Mutating a nanobody against a bacterial thioredoxin-like protein

The target is a bacterial thioredoxin-like fold domain-containing protein, possibly just one domain of it.

Target sequence: MKIKVLGTGCAKCDQLERDVINCLAEMDVAADVEKVKDINKIMDYKVMLTPALVINDKVKVSGKAPKKTEIEKLIKEELS

Starting nanobody, numbered sequentially like the target: QVQLQESGGGLVQAGGSLRLSCAASGRTFNILQMGWFRQAPGKEREFVAAVIWRDGSGYNADSVKGRFTISRDNAKNTVSLQMNSLKPEDTAVYYCAAVRLNSETGRLEYYWGQGTQVTVSS

Modelled complex:
């Protein structure tokens, strides 16, 4: 599972990364987590608003830092 | 500071079409994307479509794919949203949005229009 947090270093971007890492640990799920700050790379994901959460190349959330319960739901969706 | 002005909203019957336009003025250099969001009563604002300015490519939310087409006029800092095959669930306030890079801080700046009402009756 590959998870990317897109954003240029805002407080909401940092909070989202922390919440993702915490959710993975609580769920006992192994995933690669990367924070993407390069604007050109962010544009390649076809998102307008940051922070954005991308799981397995699918944009799950854009323009907000979702609550931990929503993050868990989004991770479960990609576990099938 | 970027100012965004929407136009083209209104009332239309289901199956009909509307074309929205948004013009940017002010400090429009380093705009990276322009696009549209919408918000229906009691719902969160959701993404509709955007254009990546450097290459003019557009992308849409899945809910409007195949029905809505976004385009730009690069010389005029204007984007347009052609909305075809409209459904009652497309009823919302449509907001133009722009993302600008502040090259001094490296941060993204977000600008919003006032919104234009689109109402689709059955």
């Amino acid at each position: 599972m590959k998870i990317k947090v897109l954003g240029t270093g805002c407080a909401k971007c940092d909070q989202l990364e922390r919440d993702v890492i915490n959710c993975l640990a609580e769920m006992d799920v192994a995933a690669d987590v990367e924070k993407v700050k390069d604007i050109n790379k962010i544009m390649d994901y076809k998102v307008m608003l940051t922070p954005a959460l991308v799981i397995n190349d699918k944009v799950k959330v854009s323009g907000k830092a979702p609550k931990k319960t929503e993050i868990e739901k989004l991770i479960k969706e990609e576990l099938s | 500071q970027v100012q965004l002005q929407e136009s083209g909203g209104g009332l239309v019957q289901a199956g009909g079409s509307l074309r929205l336009s948004c013009a940017a003025s002010g400090r429009t250099f380093n705009i990276l994307q322009m696009g549209w969001f919408r918000q229906a009563p009691g719902k969160e604002r959701e993404f509709v479509a955007a254009v990546i300015w450097r290459d003019g490519s557009g992308y849409n939310a899945d809910s409007v794919k195949g029905r809505f087409t976004i385009s730009r006029d690069n010389a005029k800092n204007t984007v347009s949203l052609q909305m075809n095959s409209l459904k009652p669930e497309d009823t919302a306030v449509y907001y133009c949005a722009a993302v600008r890079l502040n090259s001094e801080t490296g941060r993204l700046e977000y600008y919003w229009g006032q919104g234009t009402q689109v109402t689709v009756s059955s």

All structures and mutation effects described here are computed predictions, not experimental measurements.

The starting nanobody is the first template, and the first mutant carries Q33G, L101Y and R107K. In CDR1, Q33 lies against the target's M43 and M48 and hydrogen-bonds to its V47 backbone. In CDR3, L101 contacts target I39, while R107 only grazes T8, G9 and C10. The combination is predicted to be harmless but no gain, so the template stays. Y101 keeps I39 and K107 meets G9, but G33 loses its hold, and the binder's Y59 hydrogen bonds and E44 salt bridge to target K64 disappear. New packing by binder L32, A50 and I52 may compensate.

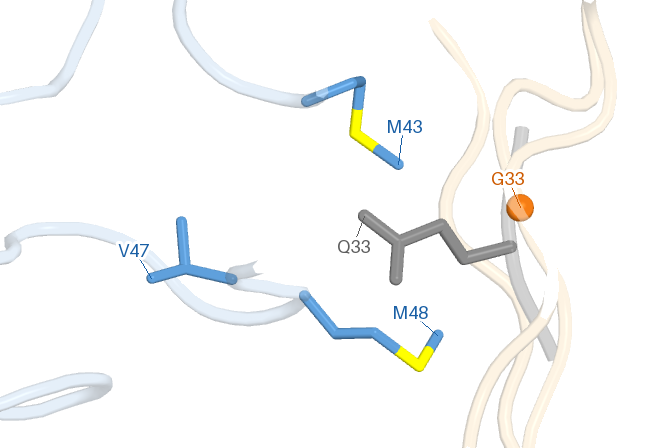
Q33G beside target M43, V47 and M48, with the old side chain gray, the new one orange and target residues blue. The close-ups each come from a single predicted structure, whose polar contacts are dashed; the text counts only contacts that most of the models share.

Next come Y59E in CDR2 and A97V in CDR3. Y59 rests on target K46 and V47 and hydrogen-bonds to the backbone of V47 and M48, while A97 touches M48. The mutant ranks far lower, with no reliable placement on the target. Glutamate lacks the ring that covered this loop, and valine may crowd M48, but their effects cannot be separated.

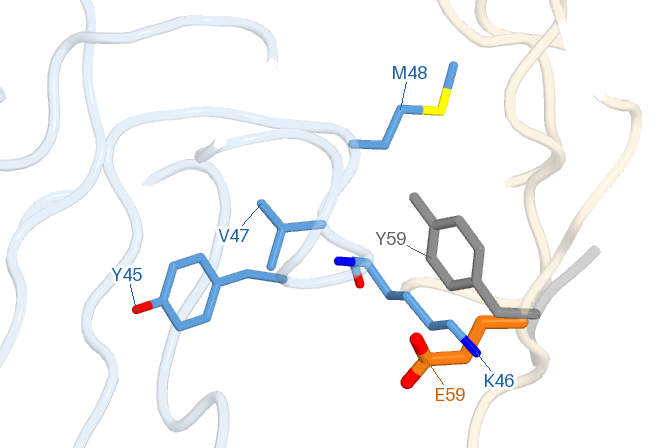
Y59E overlaid on the template's pose, near target Y45, K46, V47 and M48.

A50F and R54Y in CDR2 are combined with L108N in CDR3. A50 brushes target M48, R54 hydrogen-bonds to N40, and L108 sits against T8 and I39. The modelled interface deteriorates sharply, and no dependable pose emerges. Crowding at M48, a lost hydrogen bond or a polar amide against I39 could each contribute.

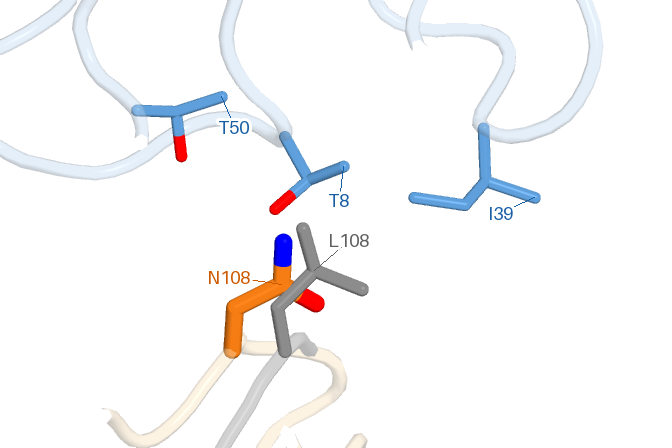
L108N near target T8, I39 and T50.

Another mutant pairs Y59V with Y110Q. Y59 holds the target's K46–M48 stretch, and Y110 in CDR3 leans on L49 and hydrogen-bonds to T50, including its backbone. The pair comes out far behind in the prediction, without a credible pose. Valine cannot reach as tyrosine does, though glutamine may share the blame.

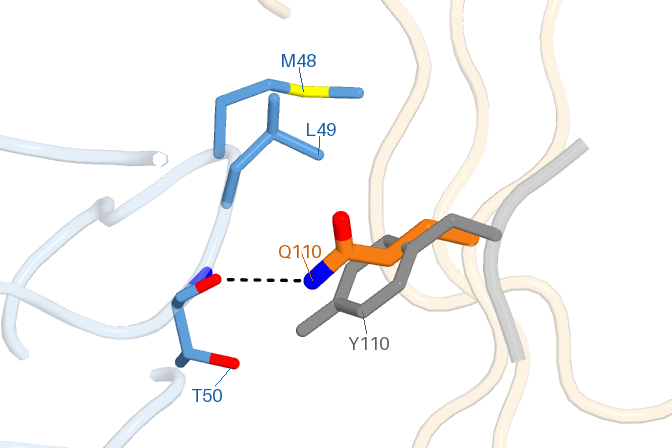
Y110Q near target M48, L49 and T50.

Y59F, R107E and L108F alter the tyrosine bonded to the target backbone, the arginine skimming T8–C10 and the leucine on T8 and I39. The modelled interaction gets weaker. F59 still covers K46 and V47 but makes no hydrogen bonds, E107 just brushes T8, and F108 extends its contacts to I42 and T50. The missing tyrosine hydroxyl is a plausible cost that the extra packing does not repay.

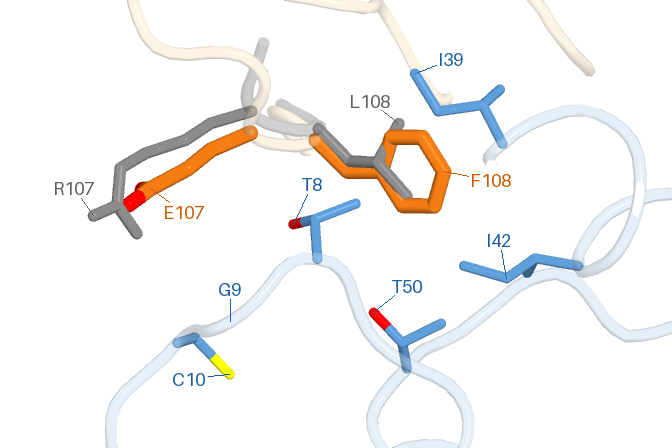
L108F and R107E with target T8, G9, C10, I39, I42 and T50.

Y59W alone puts a larger ring where tyrosine meets target K46, V47 and M48. It is predicted to be very harmful, leaving the nanobody's placement uncertain. Being aromatic is evidently not enough, and tryptophan probably cannot reproduce the shape and hydroxyl position of tyrosine.

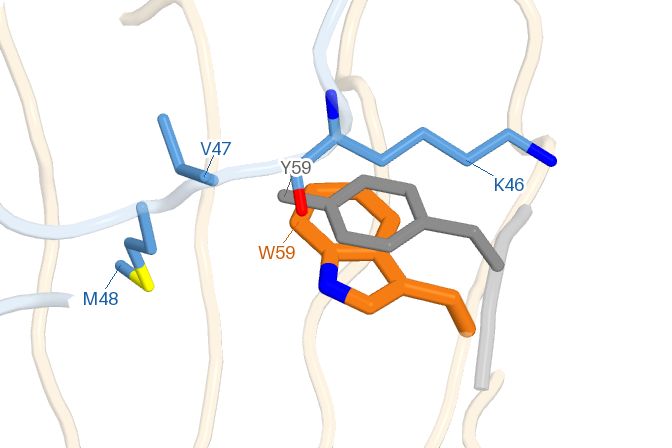
Y59W near target K46, V47 and M48.

Y59D comes with V99I and R107N in CDR3. Y59 lines the target's K46–M48 loop, V99 contacts M48, and R107 lies loosely by T8–C10. This mutant ranks lower and has no trustworthy pose. Short, charged aspartate seems a poor substitute for tyrosine, although the other mutations may matter too.

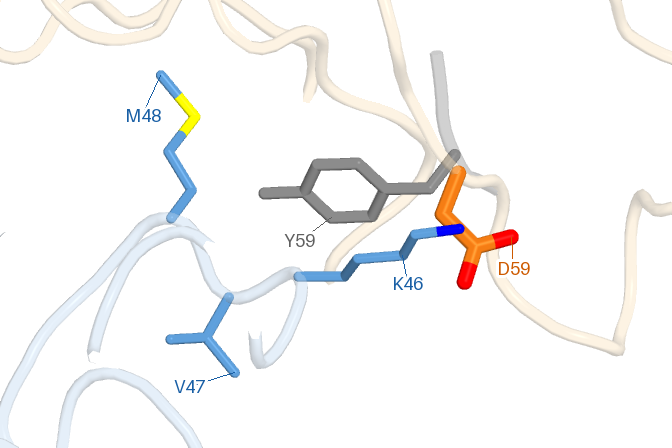
Y59D overlaid on the template's pose, near target K46, V47 and M48.

G35R in CDR1 is tested with L101W and Y110F. G35 is just within reach of target M48, L101 rests on I39, and Y110 engages L49 and T50. The prediction puts the mutant far behind and cannot place it reliably. One possible cause is that long, charged arginine does not fit where glycine approaches a methionine.

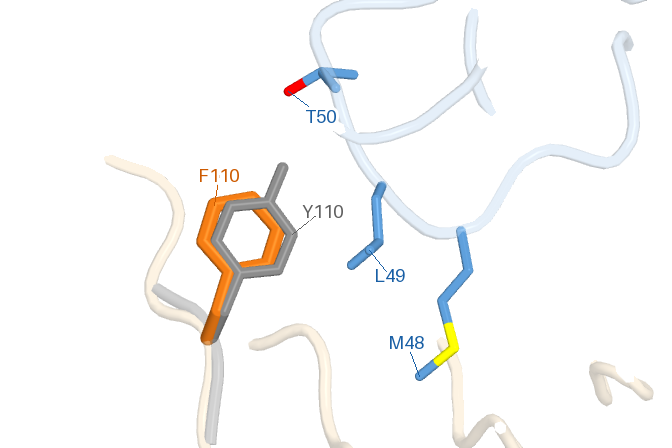
Y110F overlaid on the template's pose, near target M48, L49 and T50.

Y110E alone replaces the tyrosine that lies on target L49 and hydrogen-bonds to T50. The modelled interface improves, and this mutant becomes the template. E110 still contacts L49, but the T50 hydrogen bonds vanish, as does the packing of binder Q33 on M43 and A97 on M48. These contacts do not explain the gain, but they show that the T50 bonds are dispensable in the model.

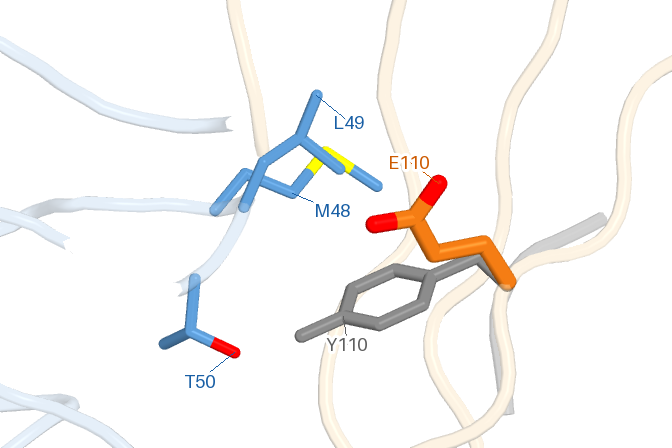
Y110E near target M48, L49 and T50.

L32G removes a CDR1 side chain that only skims I39 and M43 on a target helix. The modelled interaction gets weaker. G32 retains just a faint touch on M43. Even light hydrophobic cover may count here, or glycine may make CDR1 too flexible.

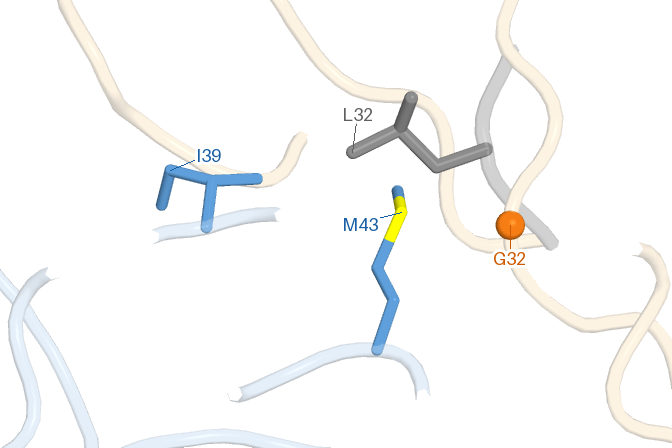
L32G near target I39 and M43.

Y59T and L108I follow. In this template Y59 contacts target K46 and bonds to the V47 and M48 backbone, while L108 meets T8 and I39. The pair is predicted to be very harmful, with no settled pose. Threonine keeps a hydroxyl but on a much shorter side chain, a likelier problem than the conservative isoleucine.

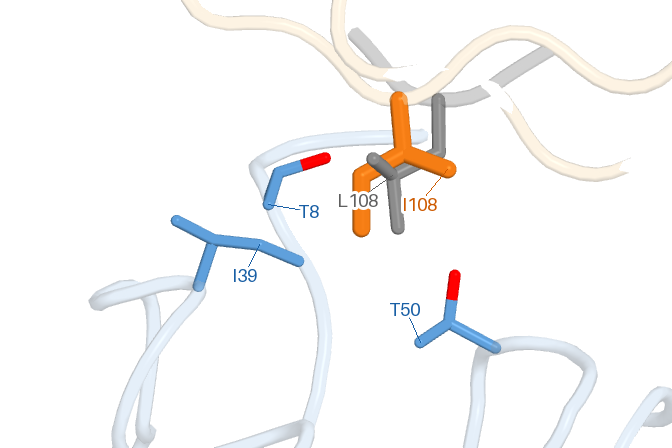
L108I near target T8, I39 and T50.

L101F and R107L both lie in CDR3. L101 touches target I39, and R107 now hydrogen-bonds to the G9 backbone and lies against C10. The mutant comes out ahead in the prediction and is the new template. F101 stays on I39 and L107 on C10, although the G9 bond and the contact of binder L108 with I39 are lost. Nonpolar side chains may suit these uncharged target residues, but neither mutation can be credited alone.

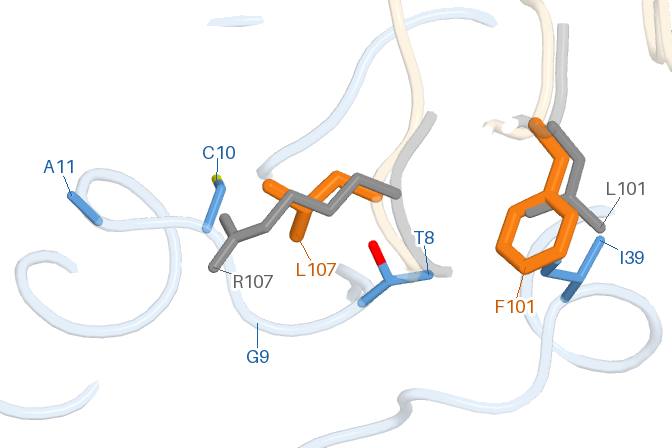
R107L and L101F with target T8, G9, C10, A11 and I39.

In CDR2, I52A shortens a residue that grazes target M43, and Y59H changes the ring on K46–M48. The mutant ranks lower. A52 remains marginal, while H59 touches K46 and bonds to its backbone instead of that of V47 and M48. The smaller ring probably cannot reach tyrosine's partners.

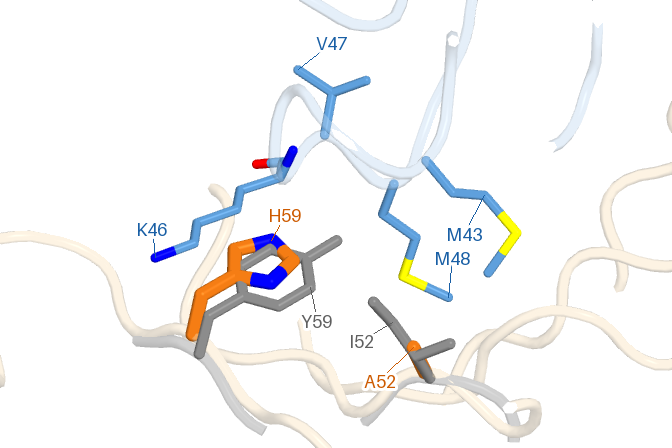
Y59H and I52A with target M43, K46, V47 and M48.

L32V, W53L and G106E span all three CDRs. L32 now rests on target I39, W53 has no consistent target contact, and the G106 backbone hydrogen-bonds to T8. Together they are predicted to be helpful, and all enter the template. V32 contacts both I39 and M43, L53 stays clear of the target, and E106 keeps the backbone bond. Binder L107 gains G9 and L108 regains I39. A snugger fit at the helix and the T8–C10 loop may be responsible, though no single mutation is isolated.

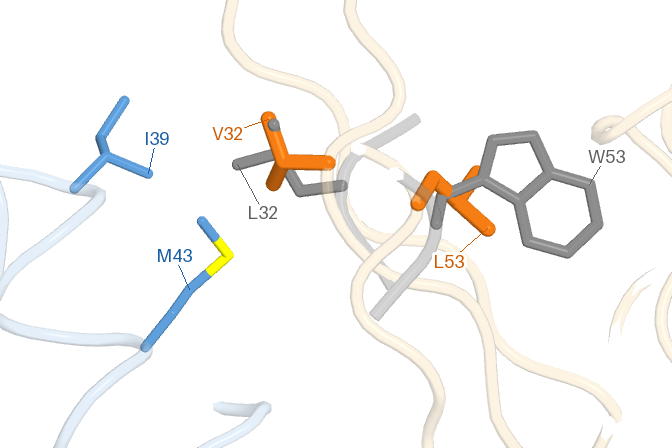
L32V and W53L, with target I39 and M43.

R54A, Y59E and L107H replace the arginine bonded to target N40, the tyrosine on K46 and the M48 backbone, and the leucine on G9 and C10. The modelled interface deteriorates badly and its pose becomes uncertain. Disturbing several separate contact points at once may be too much, and a nearby target lysine does not rescue the glutamate.

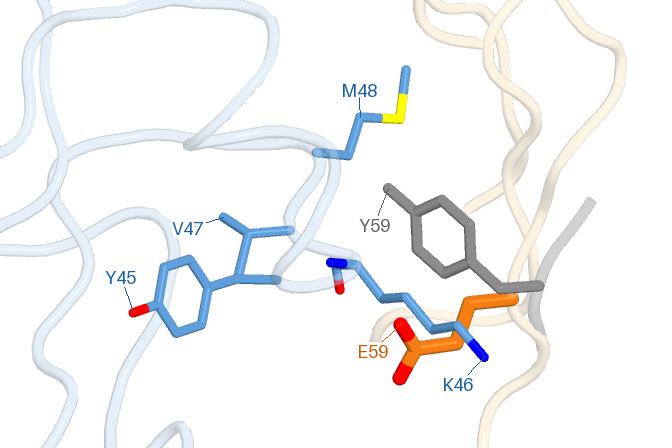
Y59E overlaid on the template's pose, near target Y45, K46, V47 and M48.

F101M exchanges the ring on target I39 for a flexible nonpolar chain. The mutant ranks about level, and the template keeps F101. M101 also rests on I39, suggesting that hydrophobic contact matters more here than an aromatic ring.

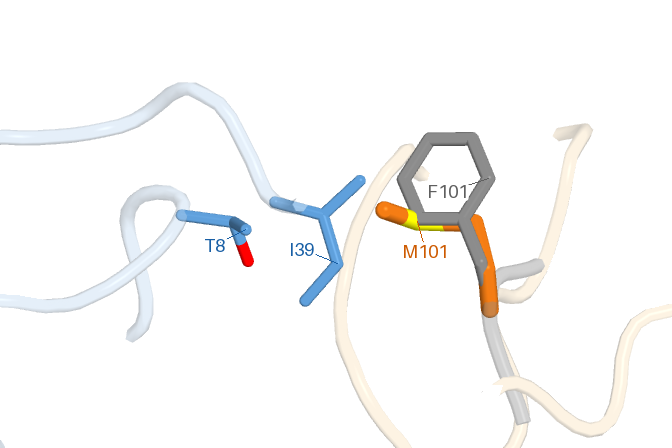
F101M near target T8 and I39.

V32Y enlarges the residue on target I39 and M43, and Y59L replaces the tyrosine on K46 and the M48 backbone. The modelled interaction gets much weaker, and no convincing pose is found. Leucine has no side-chain hydrogen bond to offer, and tyrosine may be too bulky against the helix.

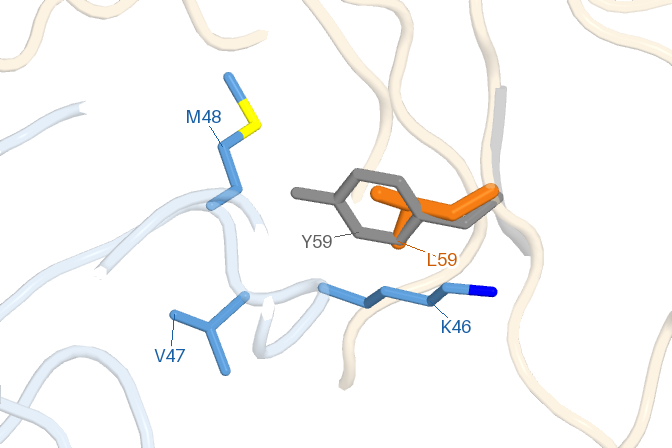
Y59L near target K46, V47 and M48.

Y59I is joined by A98P and L107F in CDR3. Y59 holds target K46 and M48, A98 brushes M48, and L107 covers G9 and C10. The mutant ranks far lower and cannot be placed with confidence. Besides the loss of tyrosine, proline may distort the base of CDR3.

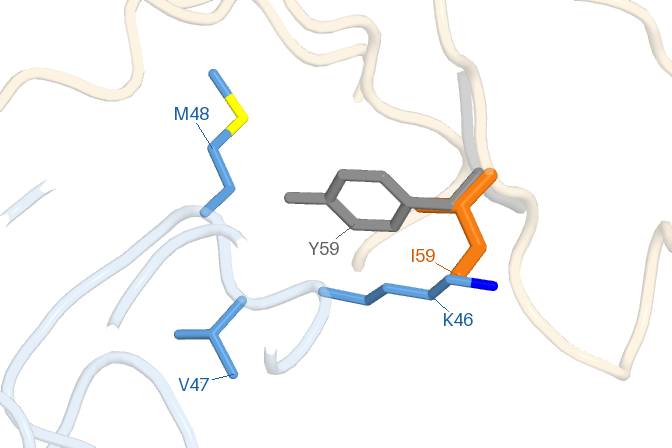
Y59I overlaid on the template's pose, near target K46, V47 and M48.

V32L, G35K and L107F change the valine on target I39 and M43, the glycine beside M48 and the leucine on G9 and C10. The combination is predicted to be very harmful, with no reliable pose. Earlier templates accommodated L32, so suspicion falls on lysine crowding M48, as arginine may have done, or on the bulk of F107.

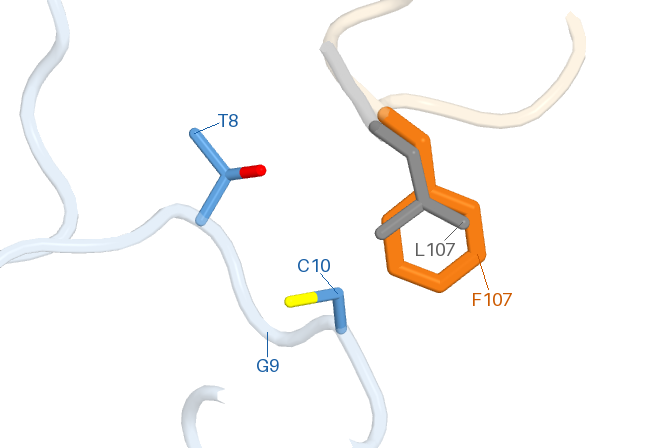
L107F overlaid on the template's pose, near target T8, G9 and C10.

The best design carries L32V, W53L, L101F, G106E, R107L and Y110E. It ranks far higher than the starting nanobody, and its interface is predicted with confidence.

Final sequence: QVQLQESGGGLVQAGGSLRLSCAASGRTFNIVQMGWFRQAPGKEREFVAAVILRDGSGYNADSVKGRFTISRDNAKNTVSLQMNSLKPEDTAVYYCAAVRFNSETELLEEYWGQGTQVTVSS

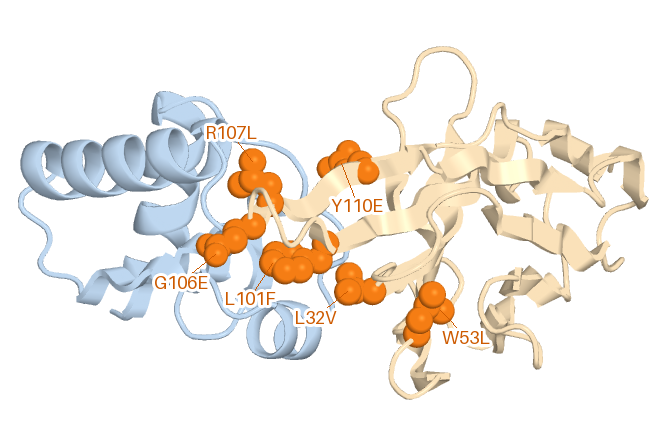
The final complex, with the target pale blue, the binder pale orange and side chains that differ from the start as orange spheres.

The predictions favor a binder that covers the target's exposed hydrophobic residues and hydrogen-bonds to the neighboring loop backbone. Binder F37, A50, V99 and W112 supply nonpolar cover for target M48 and L49, and glutamate is preferred to tyrosine at binder position 110, also against L49. Binder Q33 bonds to the V47 backbone and Y59 to the M48 backbone. Tyrosine looks especially worth keeping at 59, since every mutant replacing it ranks lower, although only tryptophan is tested alone.

On the target helix, I39 and M43 are best met by hydrophobic side chains: V32, I52, L108 and phenylalanine or methionine at 101, with binder R54 hydrogen-bonding to N40. At the target's T8–C10 loop, the favored design uses the backbone of binder residue 106 and a leucine at 107. The predictions argue against glycine at binder position 32 and, less directly, against long charged residues at 35 or added bulk and proline around target M48.